Mutating a nanobody against a Streptococcus SMI1 / KNR4 family protein

The target was an SMI1 / KNR4 family protein from Streptococcus: MEQDIFGFEFPSFYHQFLLEWDEVDPYEIGDSGICLYAKEDLLERNETYQIEVDEPDFFMIGQEGDLAYFIKKNADDCIYENDLGALGSLEMQKVAATVYDFIDKVLEKRL

The starting binder was this nanobody, numbered sequentially rather than by an antibody scheme: EVQLVESGGGVVQPGGSLRLSCAASGFTISDALLYWYRQAAGIERELIASIFSALLIKYVKSVKGRFTISRDNSENTMYLQMNSLRAEDTGLYYCATFGEDPDTGEAFFHWGQGTLVTVSS

In silico complex, binder last:
Amino acid sequence: MEQDIFGFEFPSFYHQFLLEWDEVDPYEIGDSGICLYAKEDLLERNETYQIEVDEPDFFMIGQEGDLAYFIKKNADDCIYENDLGALGSLEMQKVAATVYDFIDKVLEKRL
Amino acid sequence: EVQLVESGGGVVQPGGSLRLSCAASGFTISDALLYWYRQAAGIERELIASIFSALLIKYVKSVKGRFTISRDNSENTMYLQMNSLRAEDTGLYYCATFGEDPDTGEAFFHWGQGTLVTVSS
Repeated sequence: MEQDIFGFEFPSFYHQFLLEWDEVDPYEIGDSGICLYAKEDLLERNETYQIEVDEPDFFMIGQEGDLAYFIKKNADDCIYENDLGALGSLEMQKVAATVYDFIDKVLEKRL
Repeated sequence: EVQLVESGGGVVQPGGSLRLSCAASGFTISDALLYWYRQAAGIERELIASIFSALLIKYVKSVKGRFTISRDNSENTMYLQMNSLRAEDTGLYYCATFGEDPDTGEAFFHWGQGTLVTVSS
């Protein structure tokens, strides 16, 4: 289960998204440049960017260059945004109610 | 109470078309995760299409290009337009929704009761 592998349970809608996108490749959101990591890459990506050190209450799930996207541990289904260069300094910004809402908003804005 | 009621199934010849409806009550479909599944005899239910919005729609390969999922938020109803039907499309068709119980916070799928589609020559 997620607790055994990741140290927390994923929010329900993000868990559902990972069940539906059960691919080895990251999920690319249209032509936006934003990708959501494949489940198997999540631990390595969070280790590489040292998220547990800088933002222990969050877990990184995707990015567009230096702009990163997160879920909040043990909180809600929302998607949060922060610049990778500002982790630990600037407050996380809530940008969507669920991962599905996030994807839909990105597709609408990038059209 | 969340309810999903499918309709529009029937008997059709190969190459024919049917339009399935899924009427929702007890929740608003506009922001919901909605699905069509089908089940042939002796086989597990298979996901065939999903919709979150007009821009976020997915199909399995076996129906892509032949089936179209859509919804009408004003009627609180989801649709599946099935064209170029084949004998292997025969089965019981279910709509479903994914959500969280507002009272308990637990994740769930709600299923309809199904509507039968028979494609026979």

All structures and binding outcomes described here were computed, not measured in a laboratory.

The first design changed the binder's Ser53 to Tyr in CDR2, where the serine made a hydrogen bond to target Asp104. In this variant, the predicted hold on the target was far weaker. No reliable bound arrangement emerged, perhaps because a large ring could not fit where a small hydroxyl had met the aspartate. The starting nanobody remained the template, the best design so far and the basis for further mutations.

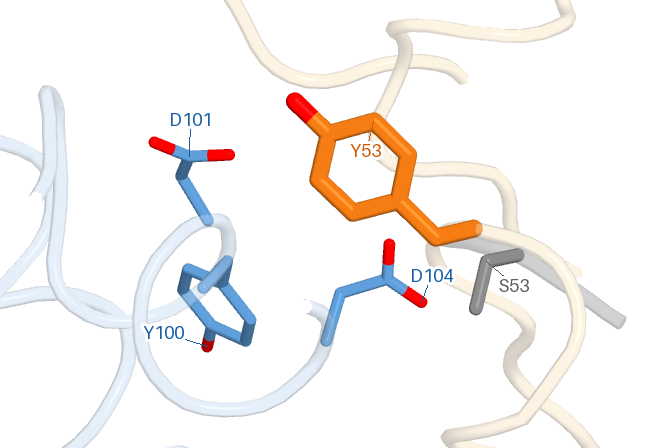
Ser53 to Tyr, with the old side chain in gray, the new one in orange, and target Tyr100, Asp101 and Asp104 in blue. Here and below, any dashes link polar atoms that lie close in one sampled model; the text counts only contacts that most of the models share.

The next design combined Tyr35 to Ala in CDR1, Phe52 to Met in CDR2 and Phe98 to Trp in CDR3. Tyr35 had hydrogen-bonded to target Gln16 and Glu20, Phe52 had rested on target Tyr100, Asp101 and Asp104, and Phe98 had covered target Ser12, Phe13 and Gln16. The computed interface was far worse than the template's. The binder could not be placed with confidence, and with three aromatic contacts altered together, no single mutation could be blamed.

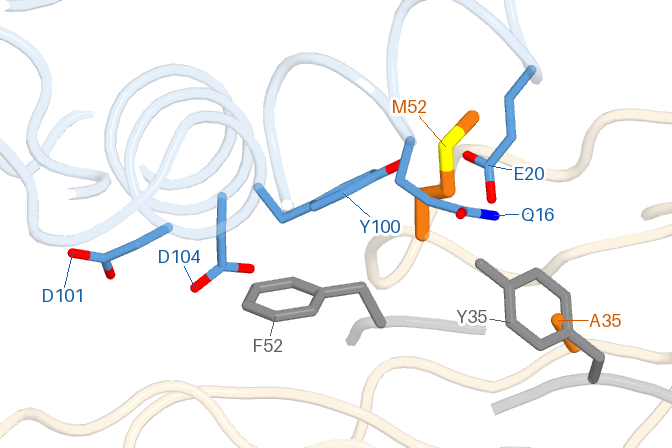
Phe52 to Met and Tyr35 to Ala, with target Gln16, Glu20, Tyr100, Asp101 and Asp104.

In CDR3, the binder's Glu100 to Leu replaced a negative charge that sat close to another, target Asp77. This mutation strengthened predicted binding, and the design became the template. Leu100 lay against target Phe13, so the gain probably came from removing repulsion while giving an aromatic ring a hydrophobic neighbor. Elsewhere, binder Leu56 reached target Asp104 and Leu107, although binder Asp31 approached the like charge of target Asp101 and binder Tyr35 lost its packing against target Glu20.

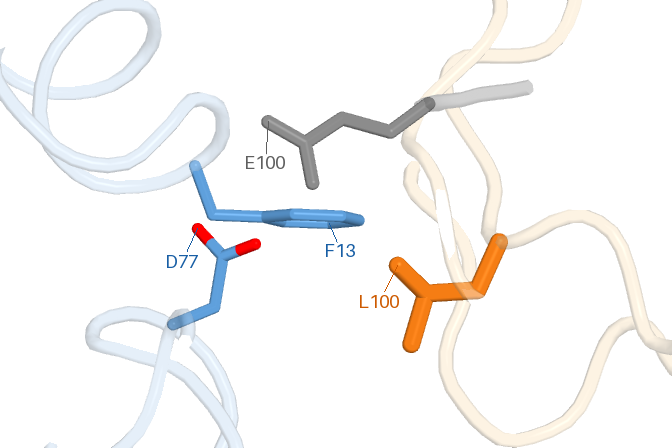
Glu100 to Leu near target Phe13 and Asp77, with the old binder laid onto the new pose.

Then came Tyr35 to Arg, Lys58 to Leu, Phe98 to Leu and Phe109 to Glu. Tyr35 still bonded to target Gln16 and Glu20, Lys58 in CDR2 grazed that same glutamate, Phe98 covered target Ser12, Phe13 and Gln16, and Phe109 in CDR3 had no lasting contact. According to the model, the combination likely enhanced binding, and all four mutations entered the template.

Arg35 lay along target Gln16 and hydrogen-bonded to it, Leu58 settled against target Glu20, Leu98 kept the old ring's partners, and Glu109 stayed out of contact. Binder Tyr37 gained a hydrogen bond to target Gln16, while target Glu20 gained one from binder Ser50 and packing from binder Leu47. A better fit around these two target residues may explain the gain, though no mutation was isolated.

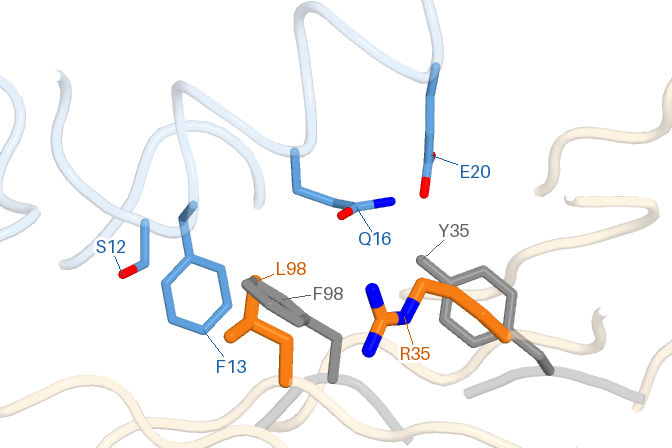
Phe98 to Leu and Tyr35 to Arg, with target Ser12, Phe13, Gln16 and Glu20.

Another design spanned the three CDRs with Leu33 to Met, Phe52 to Arg, Leu56 to Met and Ala107 to Ile. The first three residues all touched target Tyr100 and between them reached target Gln16, Asp101, Ile103 and Asp104, while Ala107 met target Phe13. The changes seemed to hurt predicted binding badly. No convincing complex formed, possibly because the hydrophobic cluster around the target's tyrosine had been disrupted.

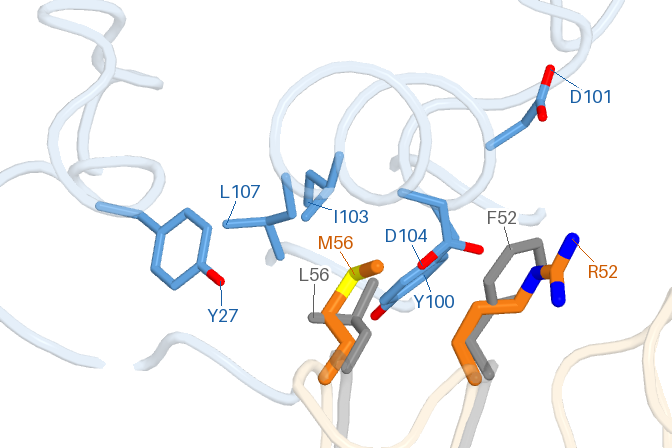
Leu56 to Met and Phe52 to Arg, with target residues including Tyr100, Asp101, Ile103 and Asp104.

Phe52 to Tyr added a hydroxyl to the binder ring lying on target Tyr100, Asp101 and Asp104. In this variant, the modelled hold on the target was about the same, and the template was kept. Tyrosine touched the same residues, which suggested that the ring did the work and the hydroxyl was simply tolerated.

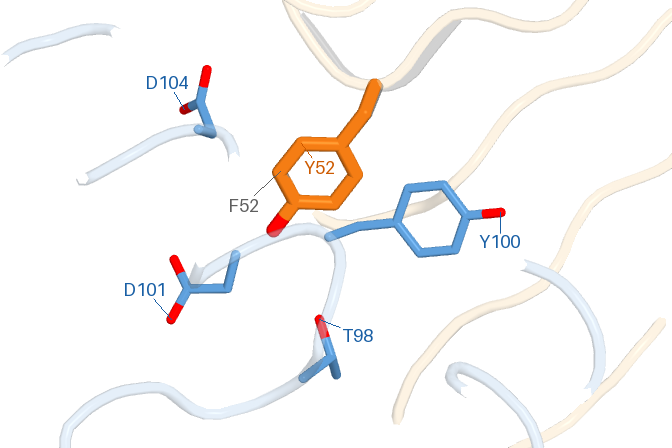
Phe52 to Tyr beside target Thr98, Tyr100, Asp101 and Asp104.

Leu100 to Trp enlarged the binder side chain nestled among target Phe13, Ala97 and Thr98. The predicted interface was worse than the template's. Tryptophan still met target Phe13 and Ala97 but lost Thr98. Its broad, rigid ring probably followed this surface less well than leucine did.

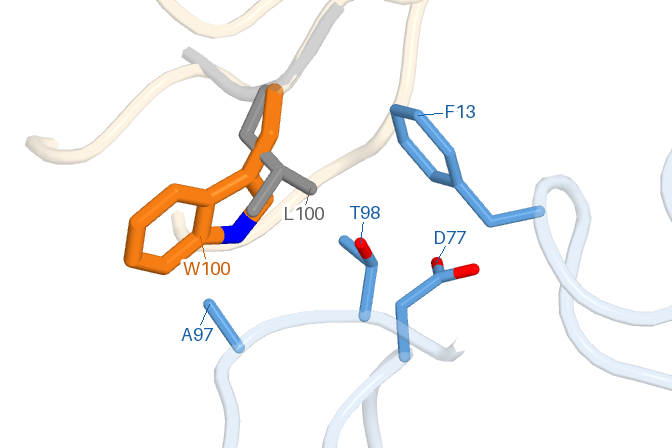
Leu100 to Trp among target Phe13, Asp77, Ala97 and Thr98.

Ser53 to Arg put a positive charge where the binder's serine hydrogen-bonded to target Asp104. The mutation greatly weakened predicted binding. Arginine formed salt bridges with target Asp101 and Asp104 and lay against the latter, so the contacts alone did not explain the loss. As with tyrosine, the larger side chain may have been hard to accommodate, even with a complementary charge.

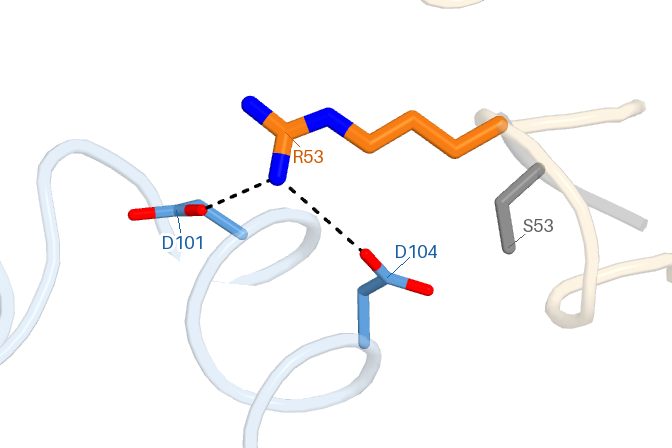
Ser53 to Arg beside target Asp101 and Asp104.

Gly99 to His added a side chain at a CDR3 position that only brushed target Phe13. By the model's account, it likely had little effect on binding, and the template stayed as it was. Histidine made similarly faint contact. A new salt bridge between binder Lys61 and target Glu23 may have offset two losses, as binder Leu98 left target Ser12 and binder Leu100 left target Thr98.

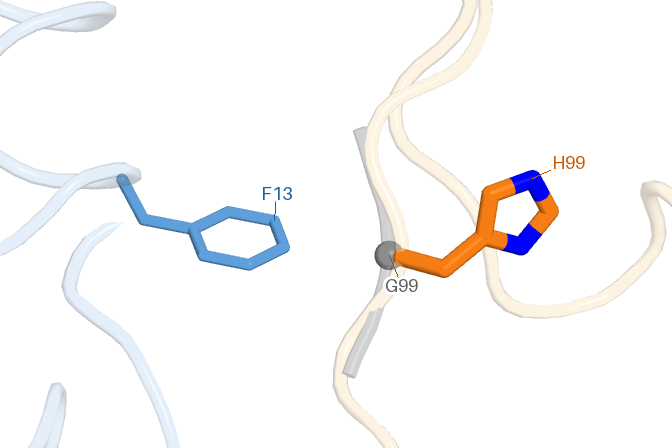
Gly99 to His near target Phe13.

Also in CDR3, Leu98 to Ile, Gly99 to Tyr and Ala107 to Lys came together. All three original residues bordered target Phe13, the glycine only faintly, and Leu98 also reached target Ser12 and Gln16. In the prediction, the changes seemed to do considerable harm.

Ile98 retained only target Phe13, Tyr99 found no stable partner, and Lys107 kept target Phe13 while adding a salt bridge to target Asp77. Despite some gains elsewhere, binder Tyr37, Leu55 and Leu100 lost their contacts with target Gln16, Glu108 and Phe13, respectively. The altered loop may have shifted the whole binder.

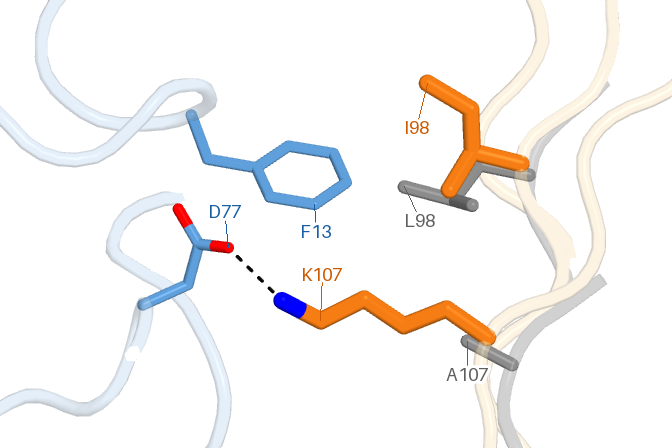
Leu98 to Ile and Ala107 to Lys near target Phe13 and Asp77, with the old binder laid onto the new pose.

The following design joined Phe52 to Tyr and Gly99 to His with Phe108 to Val. Phe52 lay on target Tyr100, Asp101 and Asp104, Gly99 skimmed target Phe13, and Phe108 in CDR3 made no consistent contact. This variant's predicted hold was stronger, and it became the template with all three mutations. The new residues kept essentially the old contacts, which left the gain unexplained. The first two mutations had each been neutral alone, so either Val108 or the combination could have been responsible.

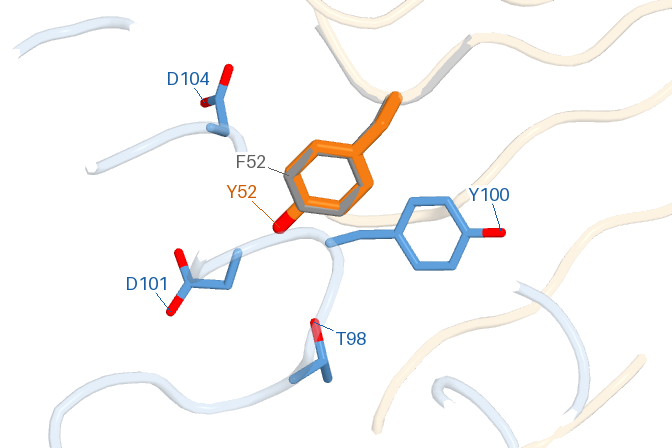
Phe52 to Tyr with target Thr98, Tyr100, Asp101 and Asp104.

Leu58 to Pro changed a CDR2 residue that leaned on target Glu20. The computed interface was worse than that of the template. Proline made no lasting contact, and binder Leu98 also slipped off target Gln16. Proline's short ring probably lacked leucine's reach, and it may have strained the backbone too.

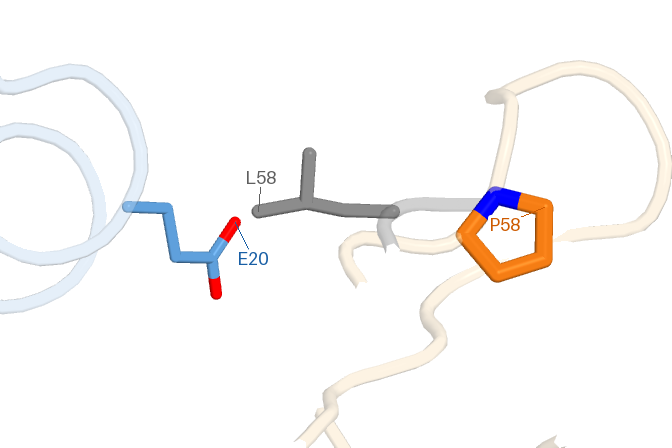
Leu58 to Pro near target Glu20.

Arg35 to Tyr and Leu58 to Lys restored two starting residues, alongside Tyr52 to Leu. Arg35 had bonded to target Gln16, Leu58 had touched target Glu20, and Tyr52 had covered target Tyr100, Asp101 and Asp104. Together, the mutations sharply weakened predicted binding.

Tyr35 hydrogen-bonded to target Gln16 and Glu20, and Lys58 to that glutamate's backbone. Leu52 touched target Glu20 and Tyr100 but neither aspartate. Although the CDR2 backbone gained bonds to target Asp104, binder Tyr37, Leu47 and Ser50 lost their contacts with target Gln16 and Glu20. Losing that network, the ring at position 52, or both could account for the drop.

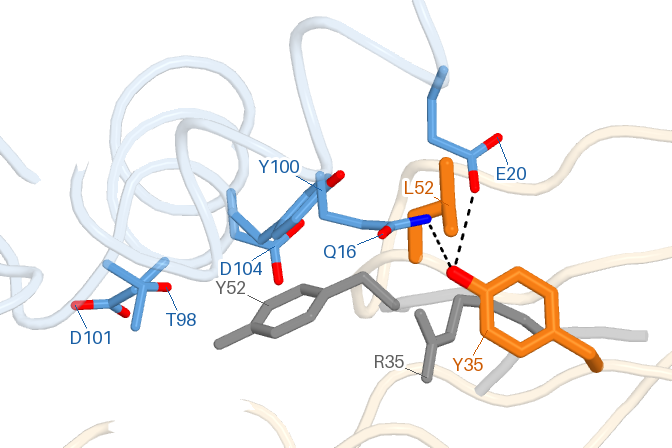
Tyr52 to Leu and Arg35 to Tyr, with target residues including Gln16, Glu20, Tyr100 and Asp104.

Leu33 to Ile swapped one isomer for another in CDR1, where leucine touched target Gln16 and Tyr100. The model indicated that this likely diminished binding by a wide margin. It found no dependable placement for the binder. Isoleucine is similarly hydrophobic but branches nearer the backbone, so this position probably depended on exact shape.

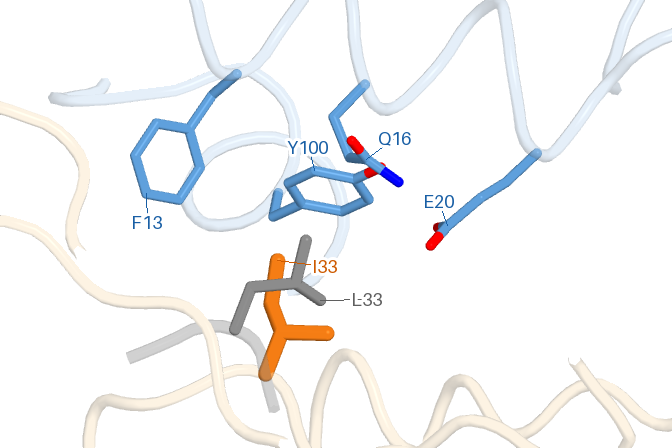
Leu33 to Ile among target Phe13, Gln16, Glu20 and Tyr100.

Ser53 to Tyr was tried on the current template, where the binder's serine still bonded to target Asp104. The change seemed to hurt greatly in the prediction. Tyrosine pressed against the aspartate without the hydrogen bond, and binder Leu98 lost contact with target Gln16. This again suggested too little room for a large residue.

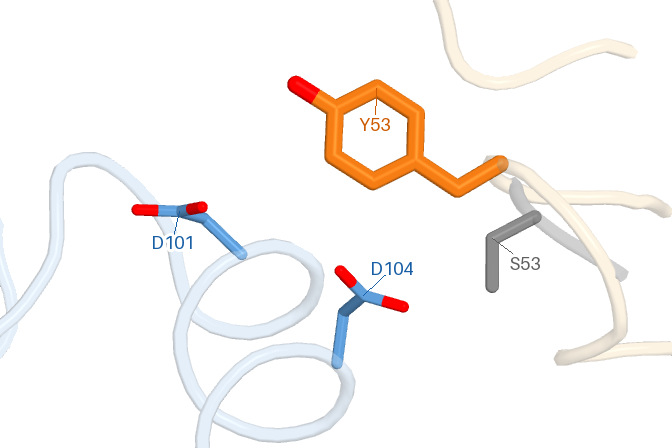
Ser53 to Tyr beside target Asp101 and Asp104.

Next were Arg35 to Tyr, Leu98 to Phe and His99 to Leu. Arg35 had bonded to target Gln16, Leu98 had spanned target Ser12, Phe13 and Gln16, and His99 had grazed target Phe13. In this variant, the expected hold on the target was much weaker.

Tyr35 touched target Gln16 without a hydrogen bond, Phe98 kept the same partners, and Leu99 had no steady one. Binder Leu33 moved from target Gln16 to Phe13, while binder Leu47 and Lys61 picked up target Leu19 and Glu23, respectively. The two rings may have fitted poorly around the target's glutamine, though the mutations' effects could not be separated.

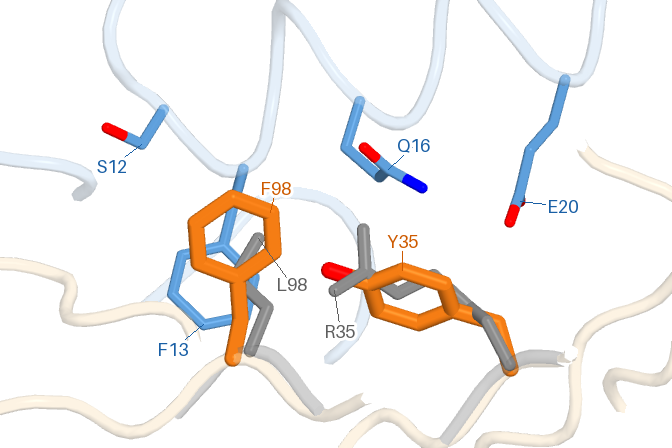
Leu98 to Phe and Arg35 to Tyr, with target Ser12, Phe13, Gln16 and Glu20.

Another design carried Leu55 to Tyr, His99 to Val and Leu100 to Trp. Leu55 in CDR2 lay on target Leu107 and Glu108, His99 brushed target Phe13, and Leu100 now touched target Phe13, Asp77, Ala97 and Thr98. The predicted interface was far worse than the template's.

Tyr55 added target Leu111 and Val99 stayed marginal, but Trp100 lost target Ala97 and Thr98, and binder Tyr37 lost its bond to target Gln16. Tryptophan had been unfavorable alone, so it plausibly contributed here.

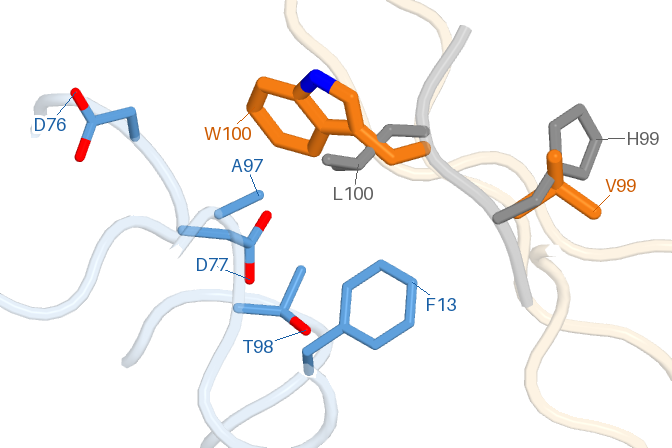
Leu100 to Trp and His99 to Val, with target Phe13, Asp76, Asp77, Ala97 and Thr98.

Tyr52 to Arg, Ser53 to Phe, Leu56 to Phe and Leu100 to Asn were made together. The three CDR2 residues had held the target helix at Tyr100, Asp101, Ile103 and Asp104, while binder Leu100 sat in the patch beside target Phe13. These mutations severely weakened computed binding. No trustworthy complex emerged, leaving the cause uncertain, although Arg52 and bulky residues at position 53 had appeared in other poorly rated designs.

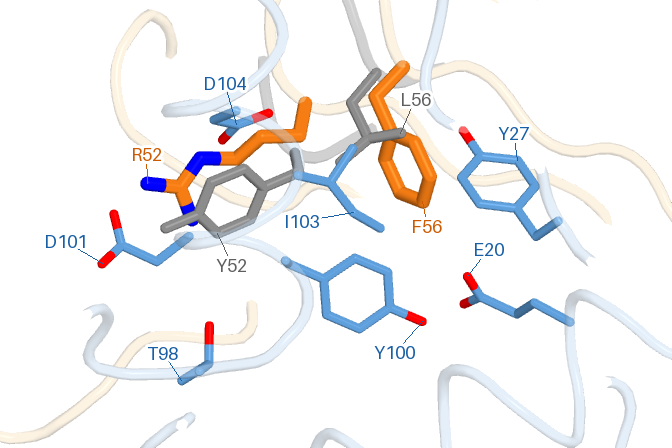
Leu56 to Phe and Tyr52 to Arg, with target residues including Tyr100, Asp101, Ile103 and Asp104.

On its own, Leu100 to Asn put a polar amide where the binder touched target Phe13, Asp77, Ala97 and Thr98. From what the model said, it likely diminished binding, and the template was retained. Asparagine only skimmed target Phe13, Asp77 and Thr98. Since it is also uncharged, leucine's value probably lay in hydrophobic packing as well as in removing the original negative charge.

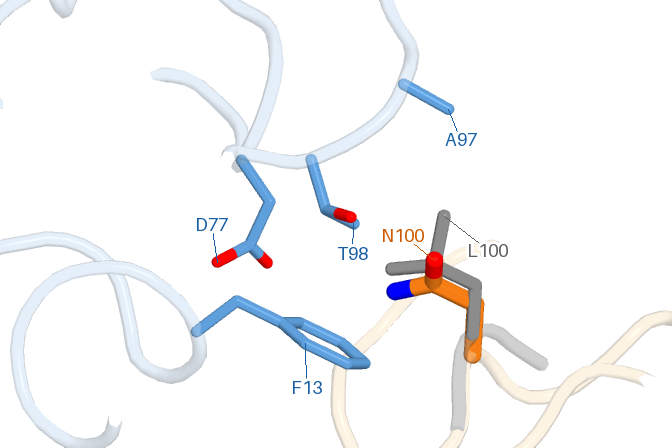
Leu100 to Asn among target Phe13, Asp77, Ala97 and Thr98.

The best design overall was the template completed by Phe52 to Tyr, Gly99 to His and Phe108 to Val: EVQLVESGGGVVQPGGSLRLSCAASGFTISDALLRWYRQAAGIERELIASIYSALLILYVKSVKGRFTISRDNSENTMYLQMNSLRAEDTGLYYCATLHLDPDTGEAVEHWGQGTLVTVSS

It also carried Tyr35 to Arg, Lys58 to Leu, Phe98 to Leu, Glu100 to Leu and Phe109 to Glu. Its predicted binding was far better than the starting nanobody's, and its interface was modelled with confidence.

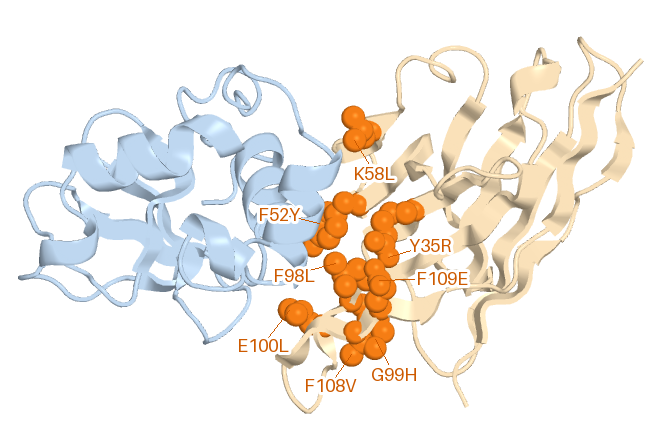
The final complex, with the target in pale blue, the binder in pale orange and the side chains that differ from the start as orange spheres.

Around target Phe13, the predictions favored compact hydrophobic side chains: binder Leu98, Leu100 and Ala107. The evidence was clearest at position 100, where leucine beat glutamate, tryptophan and asparagine. Target Gln16 and Glu20 were best served by hydrogen bonds from binder Arg35, Tyr37 and Ser50, with packing from Leu47 and Leu58, although that arrangement arose from a group of mutations.

Along the target helix from Tyr100 to Glu108, the predictions favored a binder with phenylalanine or tyrosine at 52, a small hydrogen-bonding serine at 53, and leucines at 55 and 56, though those two were never varied alone. Binder Leu33 linked this helix to target Gln16, and even isoleucine was a poor substitute. The other choices to avoid in the binder were bulk at 53, even when it offered salt bridges, proline at 58, and an acidic, polar or oversized side chain at 100.